Side-chain replacements in a minibinder against a Micromonosporaceae anti-sigma factor antagonist

The target was an anti-sigma factor antagonist from Micromonosporaceae, or possibly one domain of it. The binder was a 68-residue helical miniprotein.

Target sequence: MSLFMERASTPQATHEVEVLPDAVRVSLAGEFDLMTEQDLTTWLVGAIEAHPGRPVEVDMDRVTFLDSSGIRVLLSAHGLAARHGGSFRLTRASGMVREVLDIVDVYAFLSGEGDGGEAGPLAV

Starting binder sequence: KLTAEEKKRRYAIHYKFFELVMDEGYSEEDAIEAVAEELGEDPEDIYEELLSQPYTYRQAEALYYAFQ

Backbone model:
């Protein structure tokens, strides 16, 4: 019995932006790595700068792969939102994506589930 | 809720299995037996772990190296 078939290559990453009464929601889908680093940056910076001072909510429900390059963009966008007077949080990270965020110890910081008094990771 | 040791075991099983099958040409059965021998576990326990998580090779690799 075959335990695994290698999954077919997934399409590139996509996003949608939804302006809600209480937040700006950016819904991400697909795989986020070095090949999508510039696109992800553009999408998050664009949402933050177009809606300064607003809470930005990044919905990860459809994200199936995330590595250090994607995490670096998320951390940078988190700081940018704060500098524009808003906030930034991830929602609905699951599976492998949640696991990698937990391993590198940034999930509580990026999702807002941790102690609000922590400065967050000082990884560079 | 998994402990750090249980996570280390999980990611090692999946990554080493994929490495043997995809890169070293092992059959799935032989890869399971090799991983079981390396970890000192029953092959049935390795098989059950592999079924419990639907990782792809790139996902297992990323998790394994991130946890190191």
């Amino acid at each position: 019995m075959s335990l695994f078939m290698e999954r077919a290559s997934t399409p590139q990453a996509t996003h949608e932006v939804e302006v809600l009464p209480d937040a700006v929601r950016v819904s991400l889908a697909g795989e986020f790595d070095l090949m999508t680093e510039q696109d992800l940056t553009t999408w998050l910076v664009g949402a933050i700068e177009a809606h300064p001072g607003r809470p930005v909510e990044v919905d990860m429900d459809r994200v199936t792969f995330l590595d250090s390059s994607g995490i670096r963009v998320l951390l940078s966008a988190h700081g940018l939102a704060a500098r524009h007077g808003g906030s930034f949080r991830l929602t609905r990270a699951s599976g492998m994506v949640r696991e990698v965020l937990d391993i590198v110890d940034v999930y509580a910081f990026l999702s807002g589930e941790g102690d609000g008094g922590e400065a967050g990771p000082l990884a560079v | 809720k998994l402990t750090a040791e249980e996570k280390k075991r999980r990611y090692a099983i999946h990554y080493k299995f994929f490495e043997l099958v995809m890169d070293e040409g092992y059959s799935e059965e032989d890869a399971i037996e090799a991983v079981a021998e390396e970890l000192g576990e029953d092959p049935e326990d390795i098989y059950e772990e592999l079924l419990s998580q639907p990782y792809t090779y790139r996902q297992a690799e990323a998790l394994y190296y991130a946890f190191q």

The site on the target comprised loop residues E31, D33, T64, F65, L66 and D67 and helical residues M96, E99, V100, D102, I103 and V104, a mixture of acidic and largely hydrophobic side chains. The starting binder faced it with helix 4, helix 1 and the loop residue Y55. All structures and binding effects described here were computed, and none was measured. Each step made one replacement in the parent, meaning the best design up to that point.

Step 1. Should E28->R be adopted, the prediction was that the target would be held more weakly. Binder E28, in helix 2, had no consistent contact with the target, and the variant could not be placed reliably on the site. The contacts did not explain the cost of this charge reversal, and the starting design remained the parent.

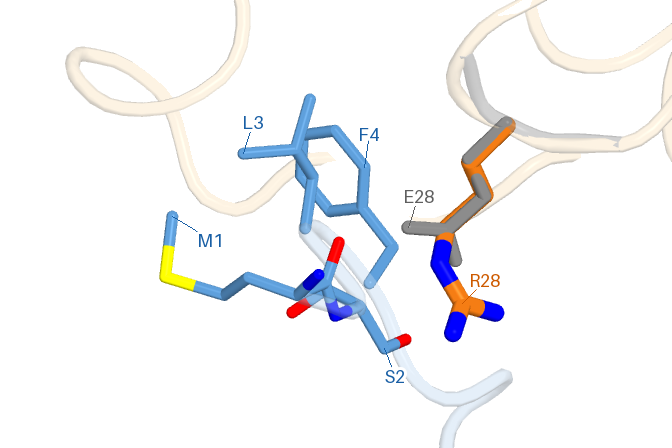
E28->R overlaid on the parent's pose, with the old side chain in gray, the new one in orange and target residues M1, S2, L3 and F4 in blue. Only one of the repeated predictions is pictured each time, with dashes for its possible hydrogen bonds; the text follows the consensus of the predictions, so the two can differ.

Step 2. When A62->V was introduced into the parent, predicted binding was greatly improved. In binder helix 4, A62 had rested against target F65 alone, whereas valine also reached target D67 and M96. Its additional methyl groups probably filled space between the target's loop and helix, burying more hydrophobic surface. V62 was carried forward.

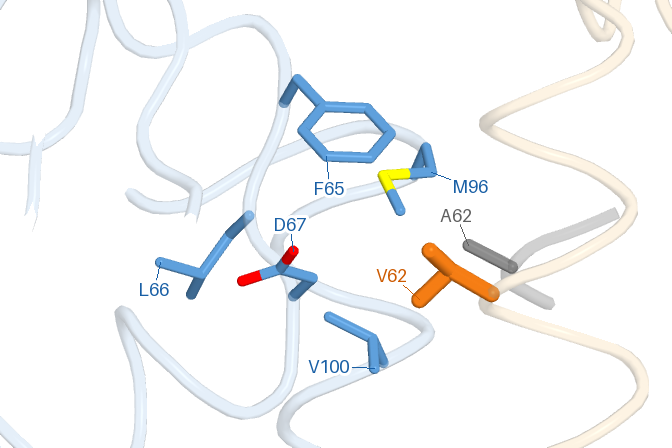
A62->V with target residues F65, L66, D67, M96 and V100.

Step 3. The modelled interaction of the R58->L variant lost much of the parent's strength. Binder R58, in helix 4, had formed salt bridges with target E31 and D33 while lying against target F65. With leucine, no dependable binding arrangement emerged. Leucine offered hydrophobic surface but no charge, which suggested that pairing with the acidic residues mattered. R58 was kept.

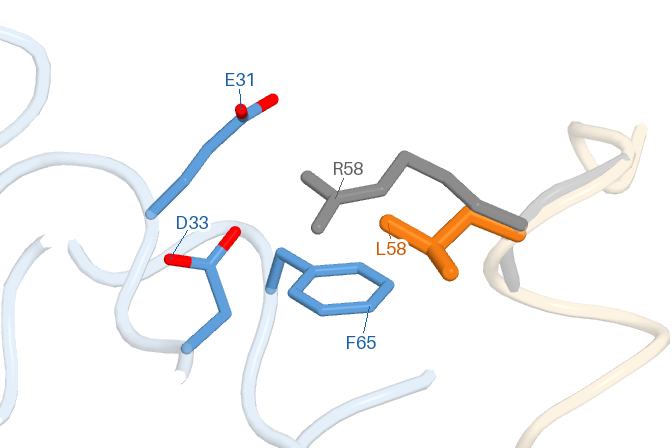
R58->L overlaid on the parent's pose, with target residues E31, D33 and F65.

Step 4. Variant L63->G gave a large loss of predicted affinity. L63, in binder helix 4, had nestled against M96, E99 and V100 of the target helix, and the position of the glycine variant on the target was uncertain. Removing the side chain probably left a gap in the interface, and the flexibility of glycine may also have loosened helix 4. The parent was unchanged.

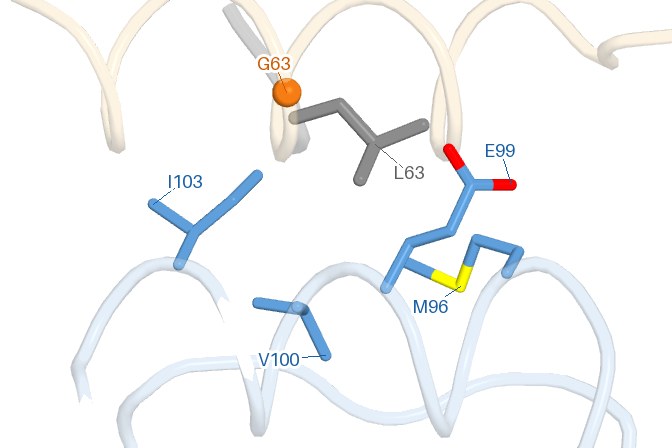
L63->G overlaid on the parent's pose, with target residues M96, E99, V100 and I103.

Step 5. With R58->V applied, binding was expected to be sharply reduced. No reliable complex was obtained. Valine, short and uncharged, could not reproduce the salt bridges from arginine to target E31 and D33, and its branching next to the backbone is also less favorable in a helix. The replacement was not retained.

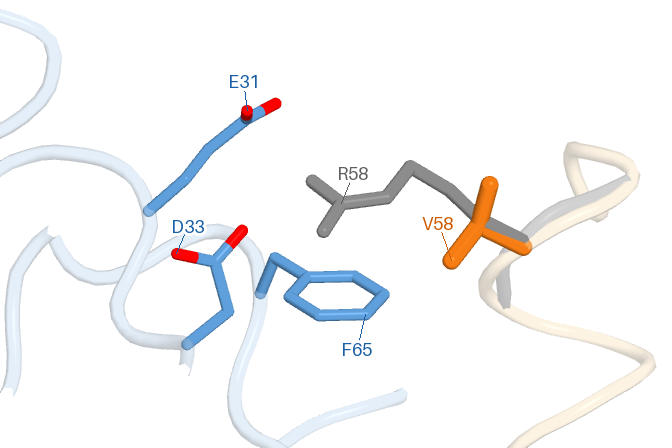
R58->V overlaid on the parent's pose, with target residues E31, D33 and F65.

Step 6. Had Y11->E been adopted, the target would have been held far more weakly, according to the prediction. Y11, in binder helix 1, had donated a hydrogen bond to target E99 and leaned on target I103, while the variant had no well-defined placement. Glutamate removed the aromatic ring and brought a negative charge toward E99, either of which could have contributed. Y11 stayed.

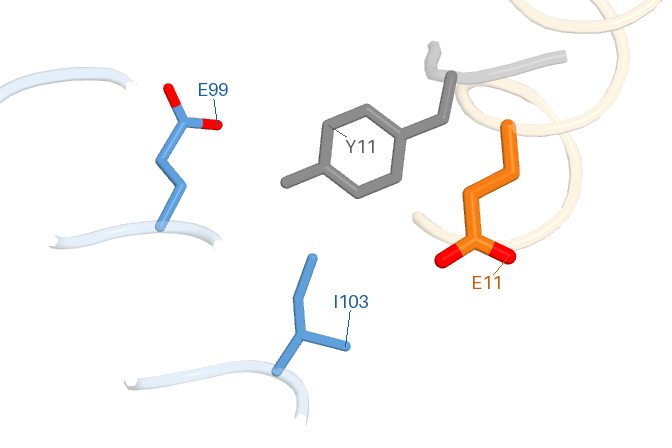
Y11->E overlaid on the parent's pose, with target residues E99 and I103.

Step 7. When R58->E was introduced, computed binding was greatly weakened. The modelled complex was too uncertain for contacts to be assigned. A carboxylate facing target E31 and D33 would be expected to turn the attraction of the original salt bridges into repulsion. The parent kept its arginine.

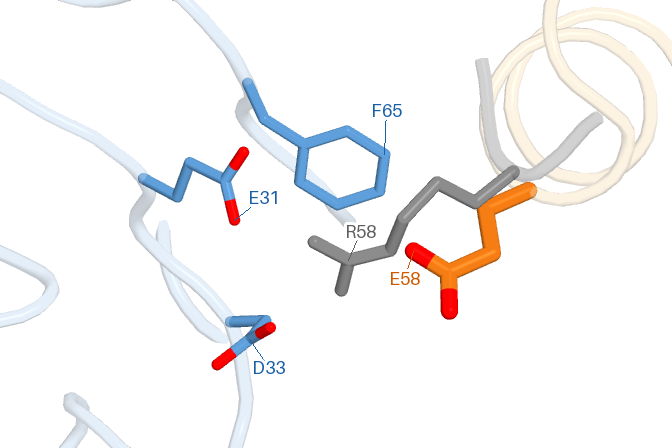
R58->E with target residues E31, D33 and F65.

Step 8. The predicted interaction of the Y11->K variant fell far below that of the parent. Although lysine could in principle pair with target E99, the variant found no convincing position on the target. Since both charges fared badly at binder position 11, the likelier common cause was loss of the tyrosine, whose rigid ring met target I103 and presented a hydroxyl to E99. The variant was set aside.

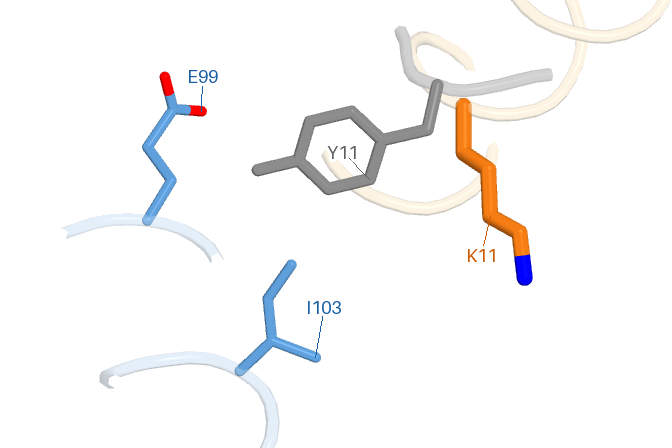
Y11->K overlaid on the parent's pose, with target residues E99 and I103.

Step 9. Variant Q59->M showed a large drop in predicted affinity. In the parent, Q59 of helix 4 made a hydrogen bond to the backbone of target T64 and lay against target F65 and M96. The variant's binding geometry was unresolved. Methionine is of similar size and suits hydrophobic neighbors but has no amide, so the lost hydrogen bond was a plausible cause. Q59 was retained.

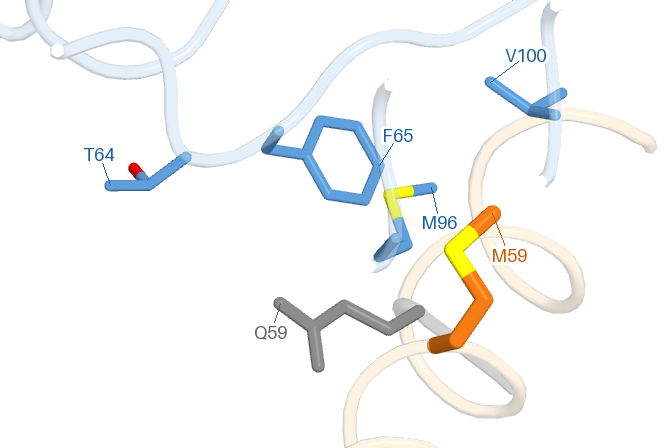
Q59->M overlaid on the parent's pose, with target residues T64, F65, M96 and V100.

Step 10. With F67->A applied, binding was predicted to be enhanced. F67, at the end of binder helix 4, had pressed against target I103. Alanine only grazed that residue, but the neighboring binder A66 regained a contact with I103 that it had also made in the starting design. Removing the bulky ring may have let the end of the helix settle more comfortably against the target. The new parent carried V62 and A67.

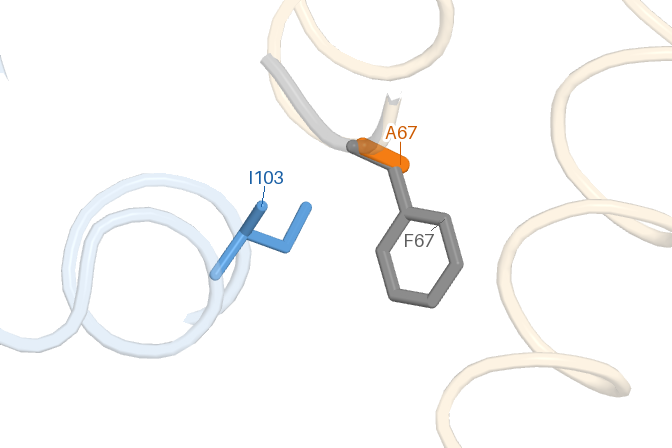
F67->A with target residue I103.

Step 11. The modelled interaction of the A4->L variant gained strength over the parent. A4, in binder helix 1, had made no lasting contact, whereas leucine reached target I103. Binder K7 also came into contact with I103, and binder A66 lost its contact there. The longer hydrophobic side chain probably helped helix 1 cover this nonpolar residue. L4 was carried forward with V62 and A67.

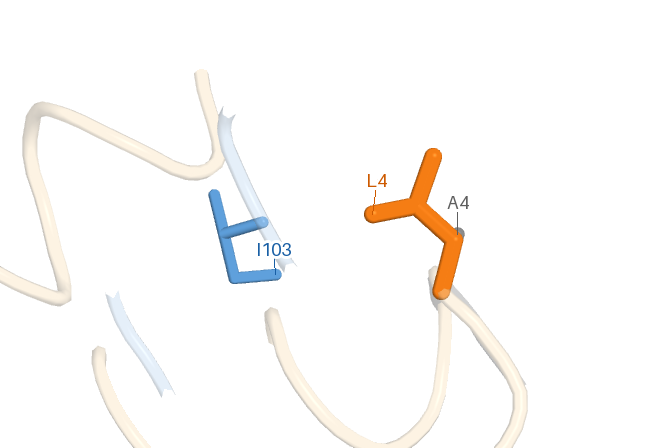
A4->L with target residue I103.

Step 12. Should L4->I be adopted, the expectation was that the target would be held about equally tightly. Isoleucine met target I103 as leucine had, suggesting that this contact was insensitive to where the side chain branched. With no clear gain, L4 stayed.

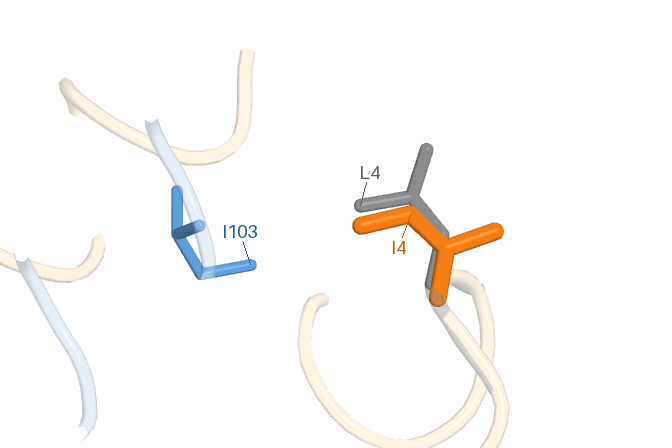
L4->I with target residue I103.

Step 13. When L63->I was introduced, predicted binding became much weaker. Isoleucine kept the contact with target M96 but lost those with E99 and V100, and binder K7 and A67 both lost contact with target I103. Moving the branch closer to the backbone apparently spoiled a close fit and may have shifted the binder along the target helix. The exchange tolerated at position 4 was thus costly here, and L63 was kept.

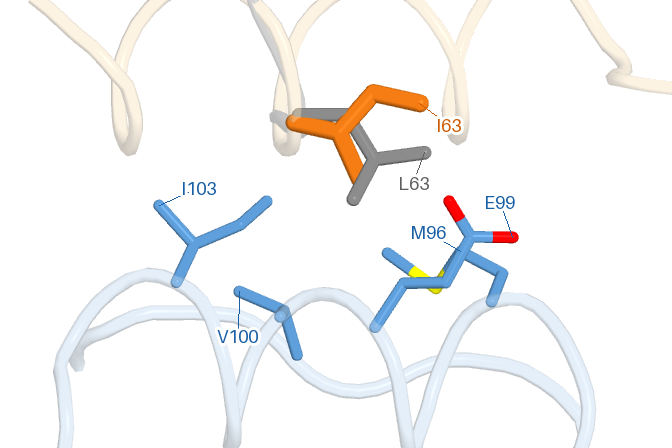
L63->I with target residues M96, E99, V100 and I103.

Step 14. The computed interaction of the R58->Q variant lost strength against the parent. Glutamine still lay against target F65, but the salt bridges to E31 and D33 were gone. The loss was smaller than with leucine, valine or glutamate, perhaps because a neutral polar side chain was more acceptable beside the acidic pair, although those replacements had been made in an earlier parent. R58 remained.

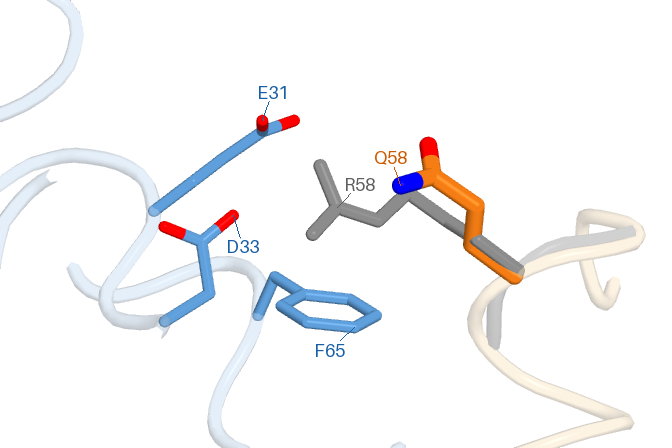
R58->Q with target residues E31, D33 and F65.

Step 15. With Q59->V applied, modelled binding was severely reduced. The variant could not be located on the target with any certainty. Like methionine, valine had no side-chain group to replace the hydrogen bond to the backbone of target T64, and its shorter reach may also have compromised packing against F65 and M96. The parent was unchanged.

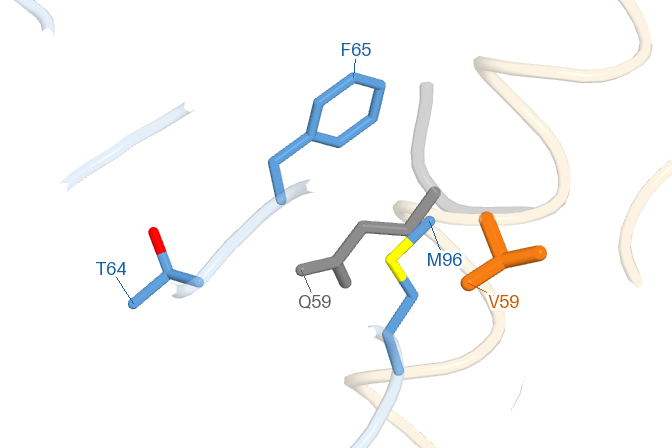
Q59->V overlaid on the parent's pose, with target residues T64, F65 and M96.

Step 16. Variant L4->F was roughly at parity with the parent in predicted affinity. Phenylalanine only brushed target I103, where leucine had made fuller contact. The lack of a clear penalty suggested that close packing at binder position 4 was not essential. Leucine was retained.

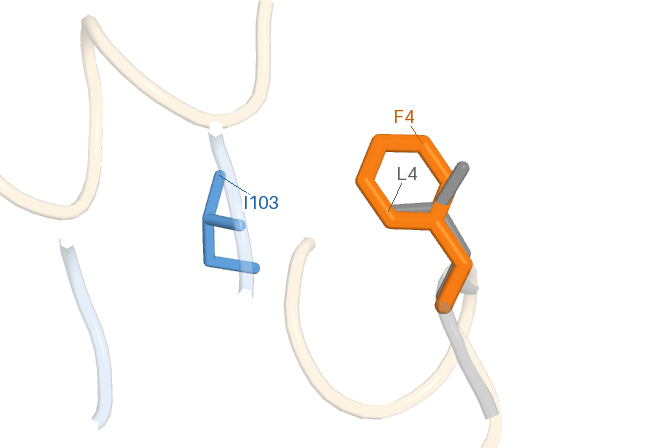
L4->F with target residue I103.

Step 17. When L4->Y was introduced, predicted binding was left essentially unchanged. Tyrosine rested against target I103 as leucine had, and its hydroxyl added no hydrogen bond to the target. The position appeared to accept aromatic and aliphatic side chains alike, and the parent stood.

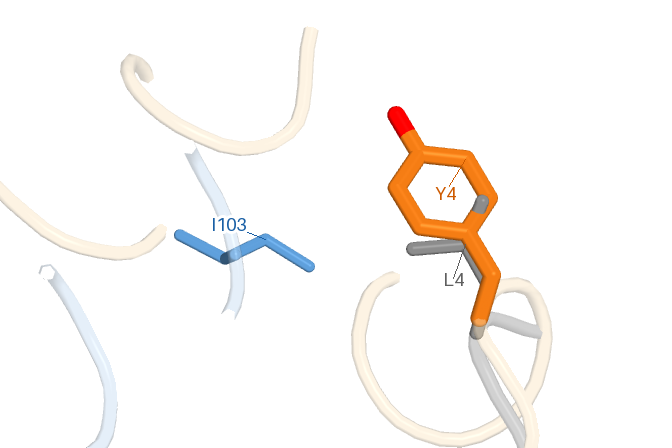
L4->Y with target residue I103.

The best design overall was that of step 11, A4->L + A62->V + F67->A. Its predicted binding was far better than that of the starting design, and its interface was modelled with confidence.

Final binder sequence: KLTLEEKKRRYAIHYKFFELVMDEGYSEEDAIEAVAEELGEDPEDIYEELLSQPYTYRQAEVLYYAAQ

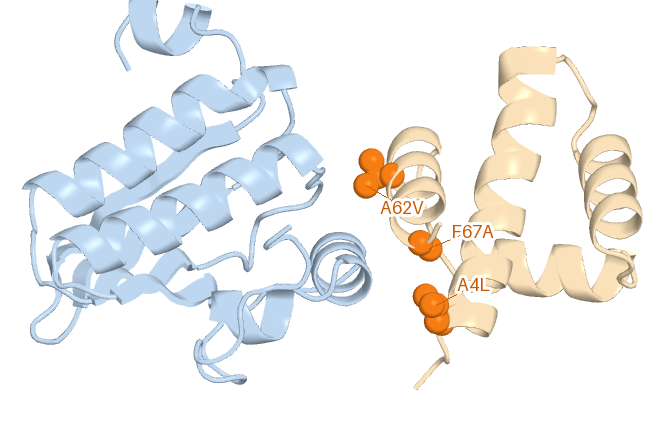
The final complex, with the target in pale blue, the binder in pale orange and the side chains changed by A4->L + A62->V + F67->A as orange spheres.

The predictions favored a closely fitted hydrophobic center flanked by specific polar contacts. At the center, binder position 62 did much better with valine than alanine against target F65, D67 and M96, and position 63 favored leucine against target M96, E99 and V100. Around them, the preferred binder residues were arginine at 58 for target E31 and D33, glutamine at 59 for the target T64 backbone, and tyrosine at 11 for target E99. Binder Y55 also formed a hydrogen bond to E99 but was never varied. Near target I103, alanine was preferred to phenylalanine at binder position 67, while leucine improved on alanine at position 4, where isoleucine, phenylalanine and tyrosine served about as well as leucine.

The predictions argued against removing or reversing the positive charge at binder position 58, exchanging the amide at 59 for a hydrophobic group, placing a charged residue at 11, and removing or rebranching the side chain at 63. They also disfavored arginine at 28, although that position lay outside the interface.